Target, cystatin-B from a fish (Clupeocephala): MLCGGTSQAKEADQEIQQLCDSMKPHAEQKAGKTYDVFTARSYKTQVVAGTNYFIKVHVGGDDHVHLRVHKQLPCNGGETSLSAMQQSKTHHDPIEFF

Starting binder, an antibody Fv: VH: QVQLVQSGAEVKKPGASVKVSCKASGYTYTDLDISWVRQAPGQGLEWMGVIYLGTYTVYAQKLQGRVTMTTDTSTSTAYMELRSLRSDDTAVYYCAREFIINLLVWGQGTTVTVSS VL: DIQMTQSPSSLSASVGDRVTITCRASEDISYHASWYQQKPGKAPKLLIYAASHLQTGVPSRFSGSGSGTDFTLTISSLQPEDFATYYCQQFYKHTTFGQGTKLEIK

Predicted structure:
Amino acid sequence: MLCGGTSQAKEADQEIQQLCDSMKPHAEQKAGKTYDVFTARSYKTQVVAGTNYFIKVHVGGDDHVHLRVHKQLPCNGGETSLSAMQQSKTHHDPIEFF
Amino acid sequence: QVQLVQSGAEVKKPGASVKVSCKASGYTYTDLDISWVRQAPGQGLEWMGVIYLGTYTVYAQKLQGRVTMTTDTSTSTAYMELRSLRSDDTAVYYCAREFIINLLVWGQGTTVTVSS
Amino acid sequence: DIQMTQSPSSLSASVGDRVTITCRASEDISYHASWYQQKPGKAPKLLIYAASHLQTGVPSRFSGSGSGTDFTLTISSLQPEDFATYYCQQFYKHTTFGQGTKLEIK
């Protein structure tokens, strides 16, 4: 179950928004632009050697990005990183594994 | 809203053990990842360790061998046990829920006094 | 372990002053610094997360900046209720706190 699978999508909460805020500078660097709106909407999780968070983030209008954020297990240091990003998503685009 | 409620103050003699509880109220369906932080009188905050995924632990090197952190998921309670107490273990002991990148929710603190 | 070195250890200031507290990490921690306020007898309260983001409910006179190794907490116009001890924290690898800065209001 936990190896390689994703969970059902959940609505973003305060914890997920704060995670997105910490990743915002990295997302802006990957996109080559700044975001005035960076609001987490929903996410899925995938438990591996740590946790992958696949987050739908509203960035203005109907424009969304999907972030893959990896949180290491504490025993491995607990680092958080933006490992991948998909741009040009809409609110209708489902969160999928990438 | 999640709250962390800790057990009451303890007075112990050197060489004894103390076990502090930290109960999550209003928390029903996410795993508790709990950090423990202590603060000696007049001193700063000292991270003691974390228990995550209900069973796995990472302890501060200074405390390795003397501390045990556990959870009881049926009661939504985390525990920290410190053994072989010394007078310099006198402190306020806090539990704090680890959010992904911070310690947002803290218990009220438990005063442990170690004196002969 | 990553060390967080806070400066100054204490300071006195008047209501209305601009106050700056700094924190230096022993290695690059990106944006993974937080700031806490602690009043006597109370648990720490999160003020700033991800270096510069204001926690909900915290007055806008508080701000944070920095990345990498150097971080700053600023109070733009000091108020009487800001008397407290302030801690920086890294959350990049486990957790390490700075030693604290005691802010006394003149």
């Amino acid at each position: 179950m936990l190896c390689g699978g994703t969970s059902q999508a959940k609505e973003a909460d305060q914890e997920i928004q704060q995670l997105c805020d910490s990743m915002k500078p990295h997302a802006e660097q990957k996109a080559g632009k700044t975001y005035d709106v960076f609001t987490a909407r929903s996410y899925k999780t995938q438990v591996v050697a740590g946790t992958n968070y696949f987050i739908k983030v509203h960035v203005g209008g109907d424009d969304h990005v999907h972030l893959r954020v990896h949180k290491q297990l504490p025993c491995n240091g607990g680092e958080t990183s933006l490992s991948a990003m998909q741009q040009s998503k809409t609110h209708h685009d489902p969160i999928e594994f990438f | 809203q999640v709250q962390l409620v800790q057990s009451g103050a303890e007075v112990k003699k050197p060489g004894a053990s103390v076990k502090v509880s930290c109960k999550a109220s209003g928390y029903t369906y996410t795993d508790l990842d709990i950090s423990w932080v202590r603060q000696a009188p007049g001193q700063g905050l000292e991270w003691m360790g974390v228990i995550y995924l209900g069973t796995y632990t990472v302890y501060a090197q200074k405390l390795q061998g003397r501390v045990t952190m556990t959870t009881d998921t049926s009661t939504s309670t985390a525990y920290m046990e410190l053994r072989s107490l010394r007078s310099d273990d006198t402190a306020v002991y806090y539990c704090a829920r680890e959010f992904i990148i911070n310690l947002l929710v803290w218990g009220q603190g438990t005063t442990v006094t170690v004196s002969s | 372990d990553i060390q967080m070195t806070q400066s100054p250890s204490s300071l006195s200031a008047s209501v209305g002053d601009r106050v700056t507290i700094t924190c230096r990490a022993s290695e690059d921690i990106s944006y993974h610094a937080s700031w806490y306020q602690q009043k006597p007898g109370k648990a720490p309260k999160l003020l700033i997360y991800a270096a510069s983001h204001l926690q909900t409910g915290v007055p806008s006179r508080f701000s944070g900046s920095g990345s990498g190794t150097d971080f700053t907490l600023t109070i733009s116009s000091l108020q009487p209720e800001d008397f407290a001890t302030y801690y920086c924290q890294q959350f990049y690898k486990h957790t390490t706190f700075g030693q604290g800065t005691k802010l006394e209001i003149k």

The site spans a helical stretch of the target, including Glu15, Gln18, Leu19 and Asp21, and a patch running from Lys71 through Pro74 to Glu79. Binder residues are marked HC (heavy chain) or LC (light chain), and numbering is sequential along each chain. All structures and binding outcomes here are computed, and none is measured. Each variant is built on and compared with the baseline, the best design up to that point.

## Variant 1

Problem: How is LC Tyr49→Ser + LC Tyr92→Glu predicted to alter the interaction with the target?

Solution: The predicted interaction is diminished. Framework residue LC Tyr49 lies against target Gln18 and Asp21, hydrogen-bonding to the latter, while LC Tyr92 rests on target Glu79. The variant cannot be placed confidently. Serine may be too short, or glutamate may repel target Glu79.

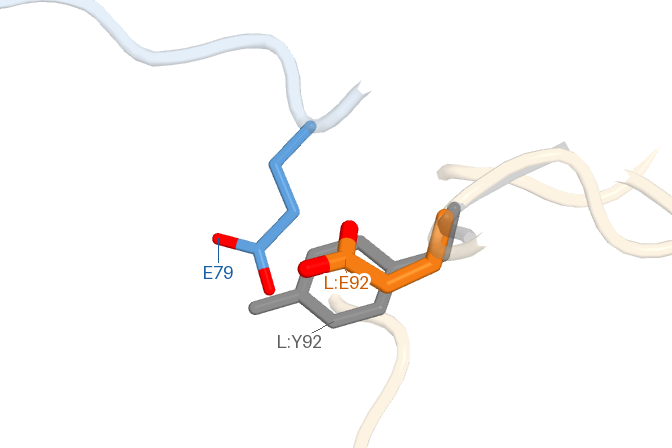
LC Tyr92→Glu is laid onto the baseline's pose beside target Glu79, with the old side chain gray, the new one orange and the target blue. The close-ups each come from a single predicted structure, whose polar contacts are dashed; the discussion ignores those that don't recur across predictions.

## Variant 2

Problem: For HC Val58→Ala + LC Lys93→Arg, in which direction does predicted binding move?

Solution: Upward, making this the new baseline. HC Ala58 in CDR-H2 keeps valine's contact with target Pro74 but loses Cys75. LC Arg93 in CDR-L3 preserves the salt bridge to target Glu79 and also reaches Gly77. HC Tyr52 gains a hydrogen bond to target Thr51, and HC Tyr56 settles against target Leu73 and Pro74. Either mutation could be responsible.

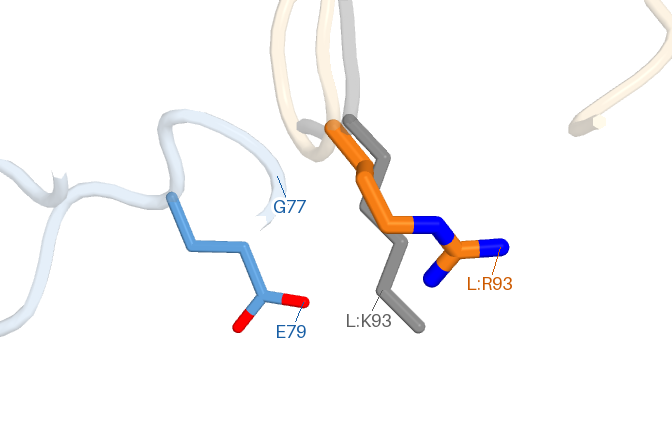
LC Lys93→Arg is shown with target Gly77 and Glu79.

## Variant 3

Problem: Is LC His53→Tyr + LC Phe91→Met predicted to bind worse than the baseline?

Solution: No, it is predicted to bind better and becomes the baseline. LC Tyr53 in CDR-L2 lies against target Asp21, as histidine does, and neither residue at LC 91 makes steady target contact. HC Glu98 loses a salt bridge to target Lys71. These contacts leave the gain unexplained.

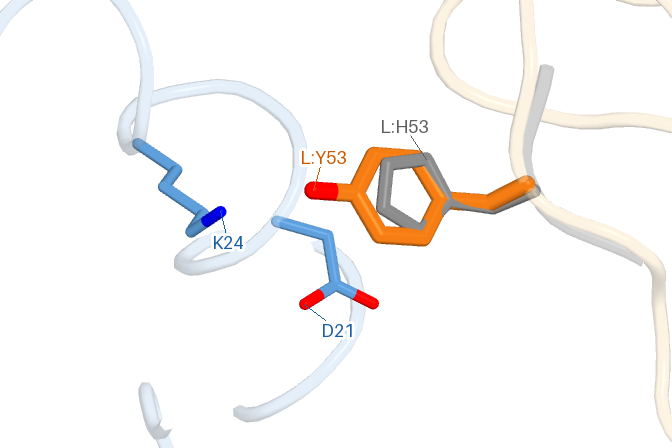
LC His53→Tyr is shown with target Asp21 and Lys24.

## Variant 4

Problem: What is the expected binding outcome of LC Tyr49→Lys + LC Arg93→Lys?

Solution: Binding is expected to be greatly diminished. No reliable pose emerges, so the new contacts are unknown. LC Lys93 bridges to target Glu79 in the starting design, which casts more suspicion on losing the LC Tyr49 ring from target Gln18 and Asp21.

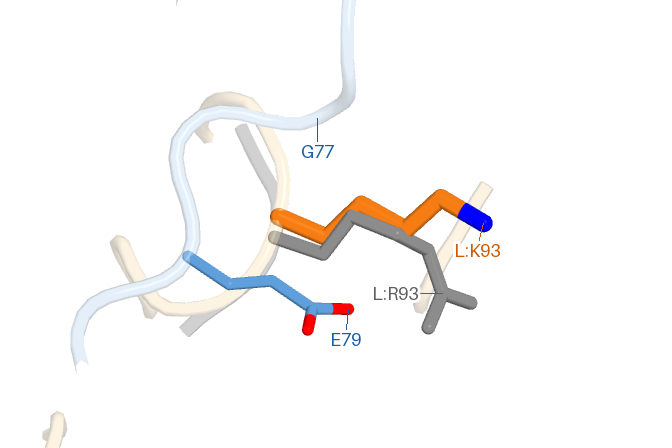
LC Arg93→Lys is shown with target Gly77 and Glu79.

## Variant 5

Problem: What verdict would you predict for LC Tyr53→Asn + LC Tyr92→Asn?

Solution: Neutral; predicted binding is about flat, and the baseline stays. The smaller LC Asn53 only grazes target Asp21, and LC Asn92 only brushes target Gly77, Gly78 and Glu79. The salt bridge from LC Arg93 to target Glu79 also disappears. Why these losses cost so little is unclear.

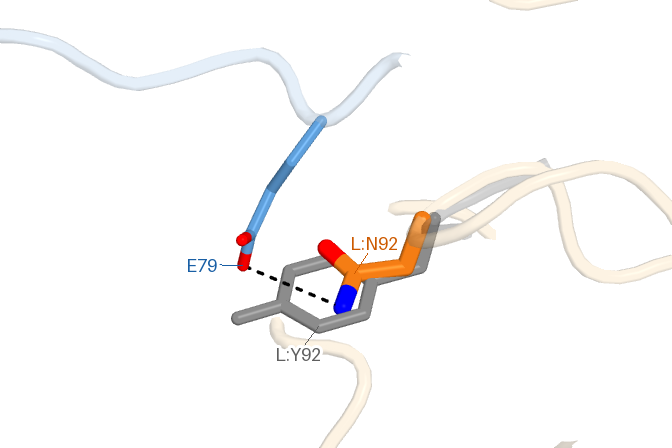
LC Tyr92→Asn is shown with target Glu79.

## Variant 6

Problem: State how HC Phe99→Leu + LC His94→Ile alters the modelled interaction.

Solution: The modelled interaction is diminished. HC Leu99 in CDR-H3 keeps target Glu15 but loses Gln14. LC Ile94 retains the backbone hydrogen bond to target Gly77, but its nonpolar side chain only packs against Pro74, whose backbone histidine hydrogen-bonds. LC Arg93 also leaves target Gly77. New hydrogen bonds from LC Tyr92 to target Glu79 and Thr80 apparently do not compensate.

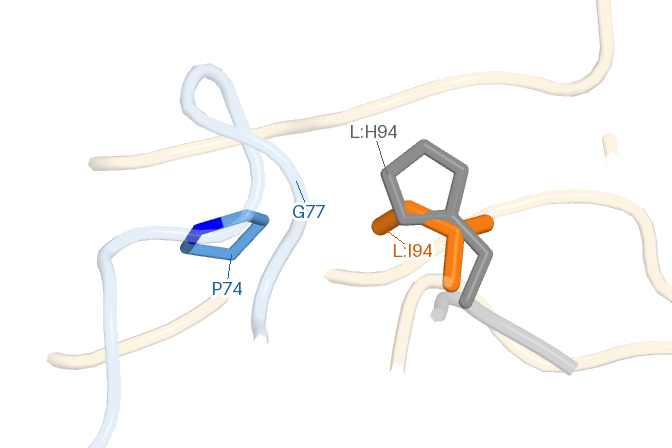
LC His94→Ile is shown with target Pro74 and Gly77.

## Variant 7

Problem: For HC Ile100→Tyr + LC Gln55→Asn, indicate the direction of any predicted change in binding.

Solution: Steeply downward, and the predicted pose is uncertain. In the baseline, HC Ile100 nestles among target Glu15, Leu19 and Tyr53, and LC Gln55 hydrogen-bonds to target Gln18. Tyrosine may be too bulky for that niche, or asparagine too short for that bond.

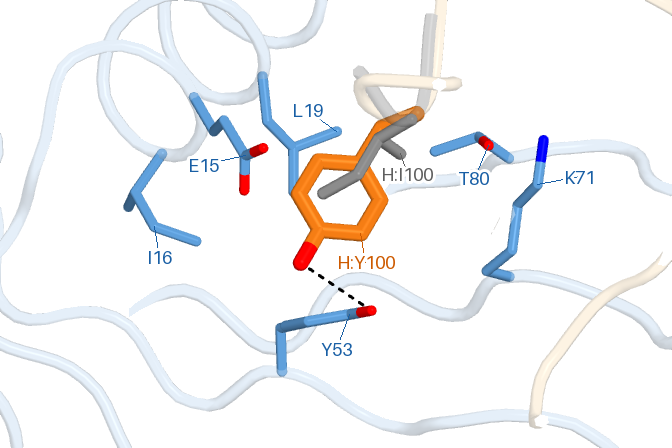
HC Ile100→Tyr is shown with target Glu15, Leu19, Tyr53 and Lys71.

## Variant 8

Problem: Is HC Tyr52→Asp expected to bind worse than the baseline?

Solution: No, predicted binding is better, and this becomes the baseline. The CDR-H2 tyrosine hydrogen-bonds to target Thr51 and touches Lys71, Leu73 and Pro74; aspartate keeps only Pro74. Contacts alone do not explain the improvement. A negative charge near target Lys71 may help, although no salt bridge appears.

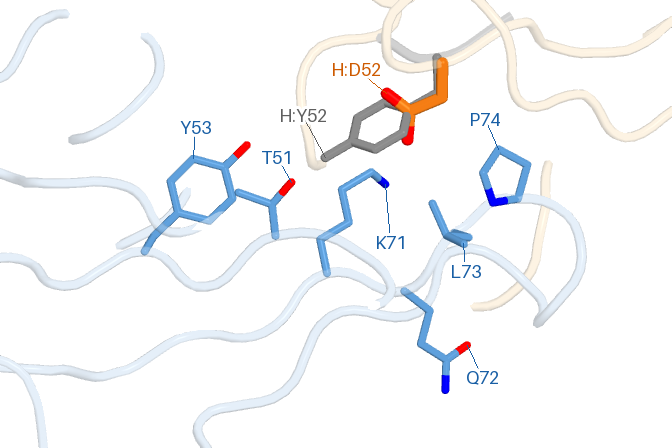
HC Tyr52→Asp is shown with target Thr51, Lys71, Leu73 and Pro74.

## Variant 9

Problem: What binding outcome is expected from HC Asn102→Asp + LC Tyr49→Leu?

Solution: Probably much weaker binding, with no dependable pose in the prediction. Both original residues engage target Gln18. Aspartate lacks the hydrogen-bond donor of HC Asn102, and leucine lacks the ring and hydroxyl that LC Tyr49 presents to target Asp21. Either loss could matter.

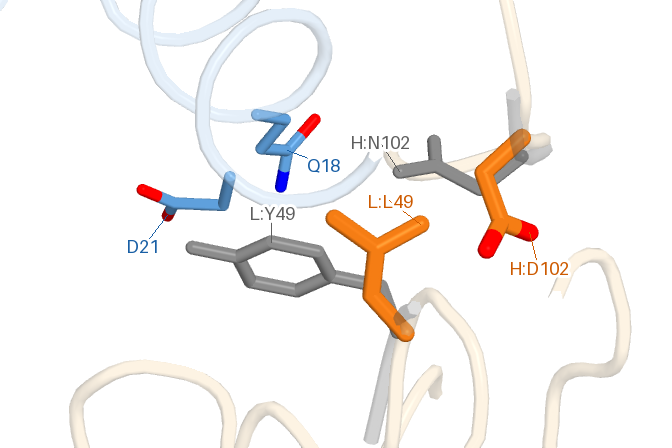
LC Tyr49→Leu and HC Asn102→Asp are shown with target Gln18 and Asp21.

## Variant 10

Problem: What is the predicted verdict on HC Phe99→Thr + HC Leu104→Gly?

Solution: Unfavourable; predicted binding goes down. HC Thr99 still meets target Glu15, while HC Gly104 loses leucine's faint touch on target Gln14. The smaller side chains may cover the helix less well, or glycine may loosen CDR-H3.

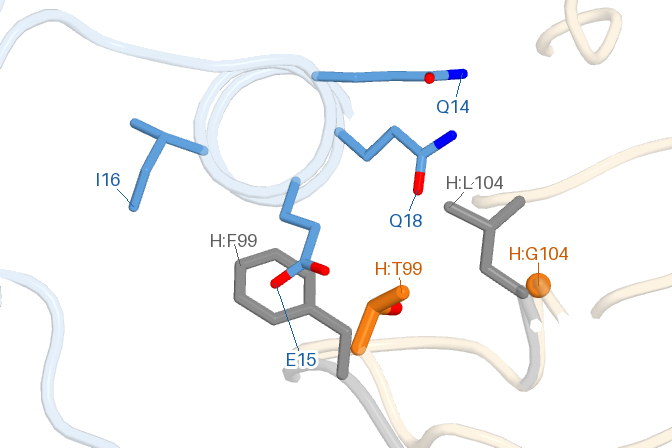
HC Phe99→Thr and HC Leu104→Gly are shown with target Gln14, Glu15, Ile16 and Gln18.

## Variant 11

Problem: How does HC Ile101→Val + LC Arg93→Pro alter the computed interaction?

Solution: The computed interaction is greatly diminished. The shorter HC Val101 loses target Gln18 and Leu19. LC Pro93 touches target Gly77 but cannot bridge to Glu79, and LC His94 loses its hold on target Pro74 and Gly77, perhaps because proline reshapes CDR-L3. Both halves of the interface suffer, despite new contacts from HC Asp33 to target Lys71 and HC Phe99 to target Tyr53.

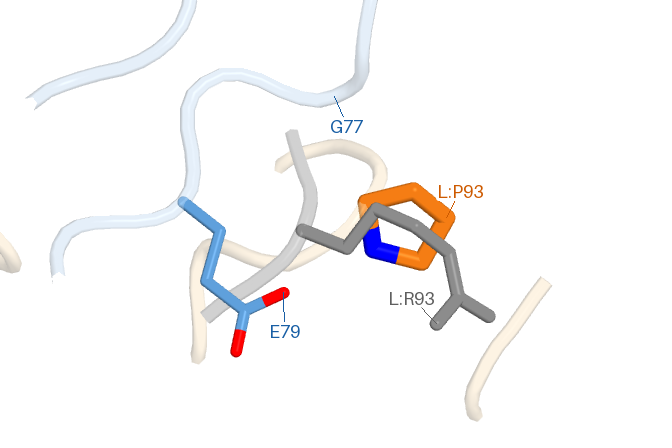
LC Arg93→Pro is shown with target Gly77 and Glu79.

## Variant 12

Problem: For LC Tyr53→Glu, which way does predicted binding move, if at all?

Solution: Downward; predicted binding deteriorates. Glutamate still lies against target Asp21, but now two negative charges sit close together. Repulsion is the likely cause.

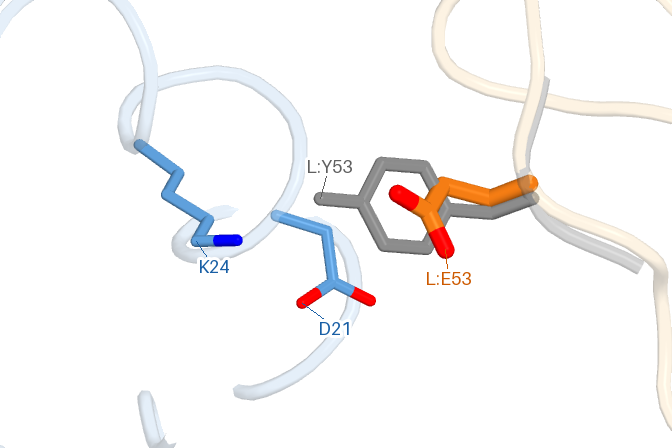
LC Tyr53→Glu is shown with target Asp21 and Lys24.

## Variant 13

Problem: Is HC Asp33→Ser predicted to bind worse than the baseline?

Solution: No, they are comparable in prediction, and the baseline stays. Neither residue at this CDR-H1 position touches the target steadily, so removing the charge seems to matter little.

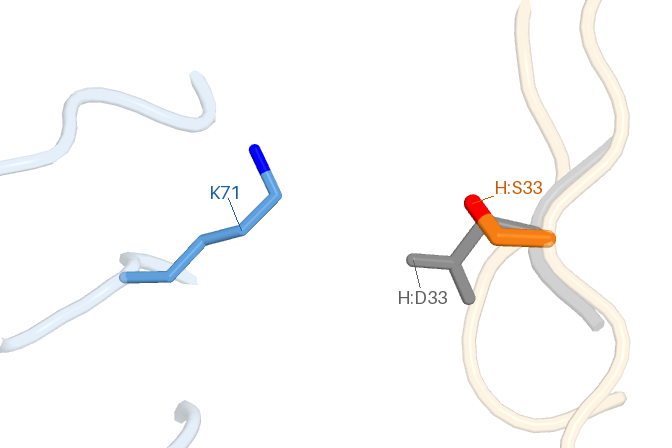
HC Asp33→Ser is shown with target Lys71.

## Variant 14

Problem: What is the expected binding outcome of LC Tyr49→Lys + LC Tyr53→His?

Solution: Binding is expected to be far weaker, and no convincing pose is found. Both tyrosines that meet target Asp21 are gone. LC His53 is compatible with the starting pose, so LC Lys49 is the stronger suspect, even though its charge might seem to suit an aspartate.

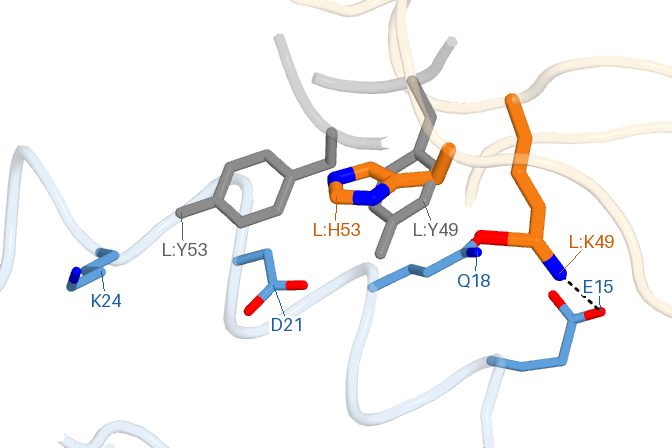
LC Tyr49→Lys and LC Tyr53→His are shown with target Glu15, Gln18, Asp21 and Lys24.

## Variant 15

Problem: What verdict would you predict for LC Ser30→Asp?

Solution: Favourable; predicted binding goes up, and this becomes the baseline. LC Asp30 in CDR-L1 keeps serine's hydrogen bond to target His26 and also packs against that residue. A carboxylate is a good acceptor for histidine, which may explain the gain along with the added contact.

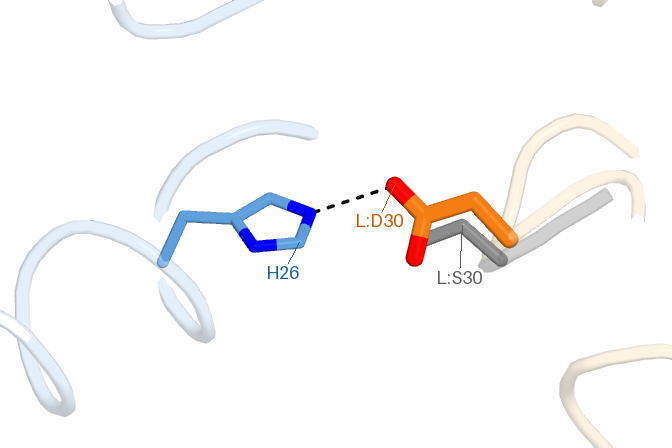
LC Ser30→Asp is shown with target His26.

## Variant 16

Problem: State how HC Leu104→Phe + LC Tyr53→Leu alters the predicted interaction.

Solution: The predicted interaction is sharply diminished. HC Phe104, like leucine, only skims target Gln14, and LC Leu53 still meets target Asp21. HC Phe99 loses target Gln14, while HC Glu98 gains a salt bridge to target Lys71. CDR-H3 may be shifting, but these changes hardly explain so large a drop.

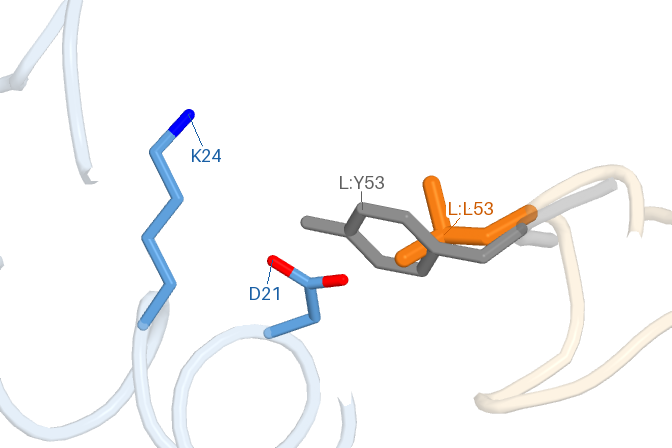
LC Tyr53→Leu from this double mutant is shown with target Asp21 and Lys24.

## Variant 17

Problem: For LC Tyr53→Leu alone, indicate the direction of any predicted change in binding.

Solution: Downward; predicted binding deteriorates. Contact with target Asp21 persists, but HC Ile100 loses its backbone hydrogen bond to target Glu15. A wholly nonpolar side chain may be a poor neighbour for aspartate. The drop is smaller than in variant 16, suggesting that HC Phe104 adds a penalty there.

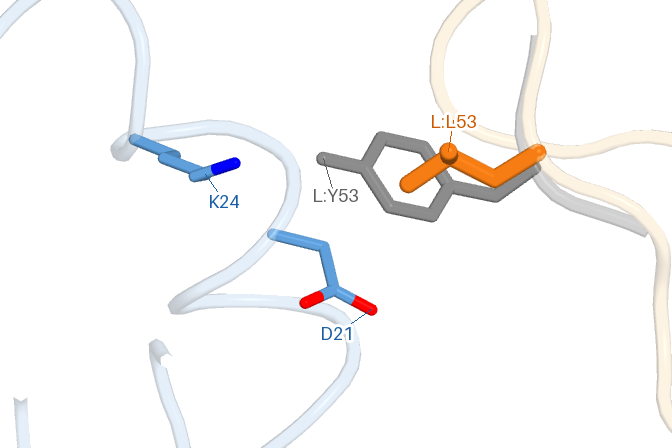
LC Tyr53→Leu alone is shown with target Asp21 and Lys24.

## Variant 18

Problem: Is LC Tyr92→Phe expected to bind worse than the baseline?

Solution: No, predicted binding is comparable, and the baseline stays. Phenylalanine rests on target Glu79 just as tyrosine does, so the hydroxyl appears dispensable.

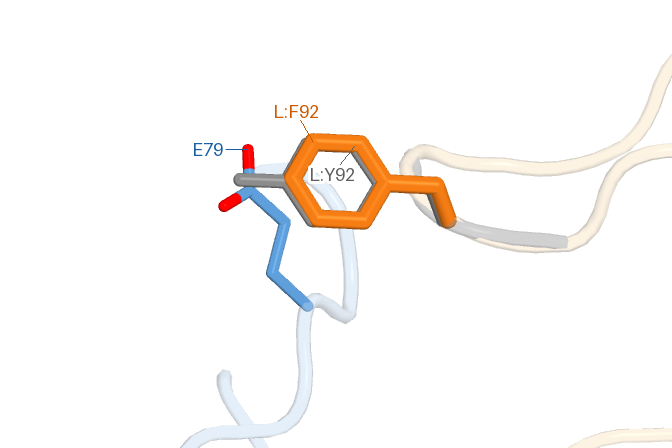
LC Tyr92→Phe is shown with target Glu79.

## The resulting design

The best design is variant 15, which carries HC Tyr52→Asp + HC Val58→Ala + LC Ser30→Asp + LC His53→Tyr + LC Phe91→Met + LC Lys93→Arg. It is predicted to bind far better than the start, with a confidently modelled interface.

Final sequence: VH: QVQLVQSGAEVKKPGASVKVSCKASGYTYTDLDISWVRQAPGQGLEWMGVIDLGTYTAYAQKLQGRVTMTTDTSTSTAYMELRSLRSDDTAVYYCAREFIINLLVWGQGTTVTVSS VL: DIQMTQSPSSLSASVGDRVTITCRASEDIDYHASWYQQKPGKAPKLLIYAASYLQTGVPSRFSGSGSGTDFTLTISSLQPEDFATYYCQQMYRHTTFGQGTKLEIK

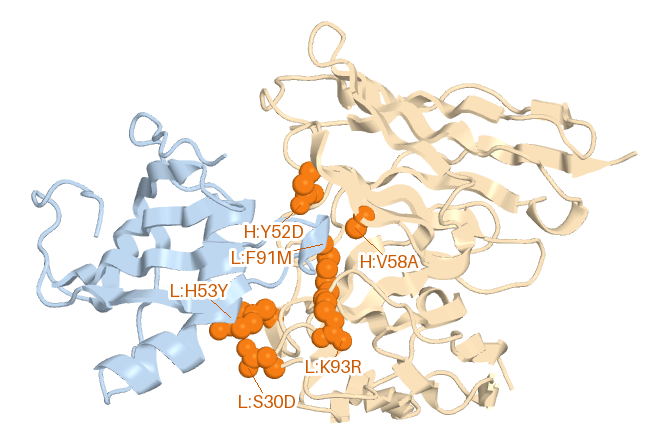
The final complex shows the target in pale blue and the binder in pale orange, with side chains that differ from the start as orange spheres.

## What this target wants

Along the target helix, the predictions favour hydrophobic HC Phe99, Ile100 and Ile101 over target Glu15 and Leu19, with HC Arg97 pairing with target Glu15. They favour neutral hydrogen-bonding partners for target Gln18, at HC Asn102 and LC Gln55, and LC Tyr49 across target Gln18 and Asp21. Every variant replacing that tyrosine loses a confident pose. Support for these residues comes from contacts and paired mutations, so their individual shares remain uncertain.

On the other patch, the predictions favour small HC Asp52 and Ala58 around target Pro74, LC Arg93 against target Glu79, and LC His94 bonding to the loop's backbone. LC 92 accepts either tyrosine or phenylalanine.

Single mutations give the clearest guidance: aspartate at HC 52, aspartate at LC 30 facing target His26, and tyrosine over glutamate or leucine at LC 53. That last position appears to prefer an uncharged side chain with some polarity. The predictions argue against putting a negative charge beside target Asp21 and, less conclusively, against proline at LC 93 or resizing the hydrophobic side chains of CDR-H3.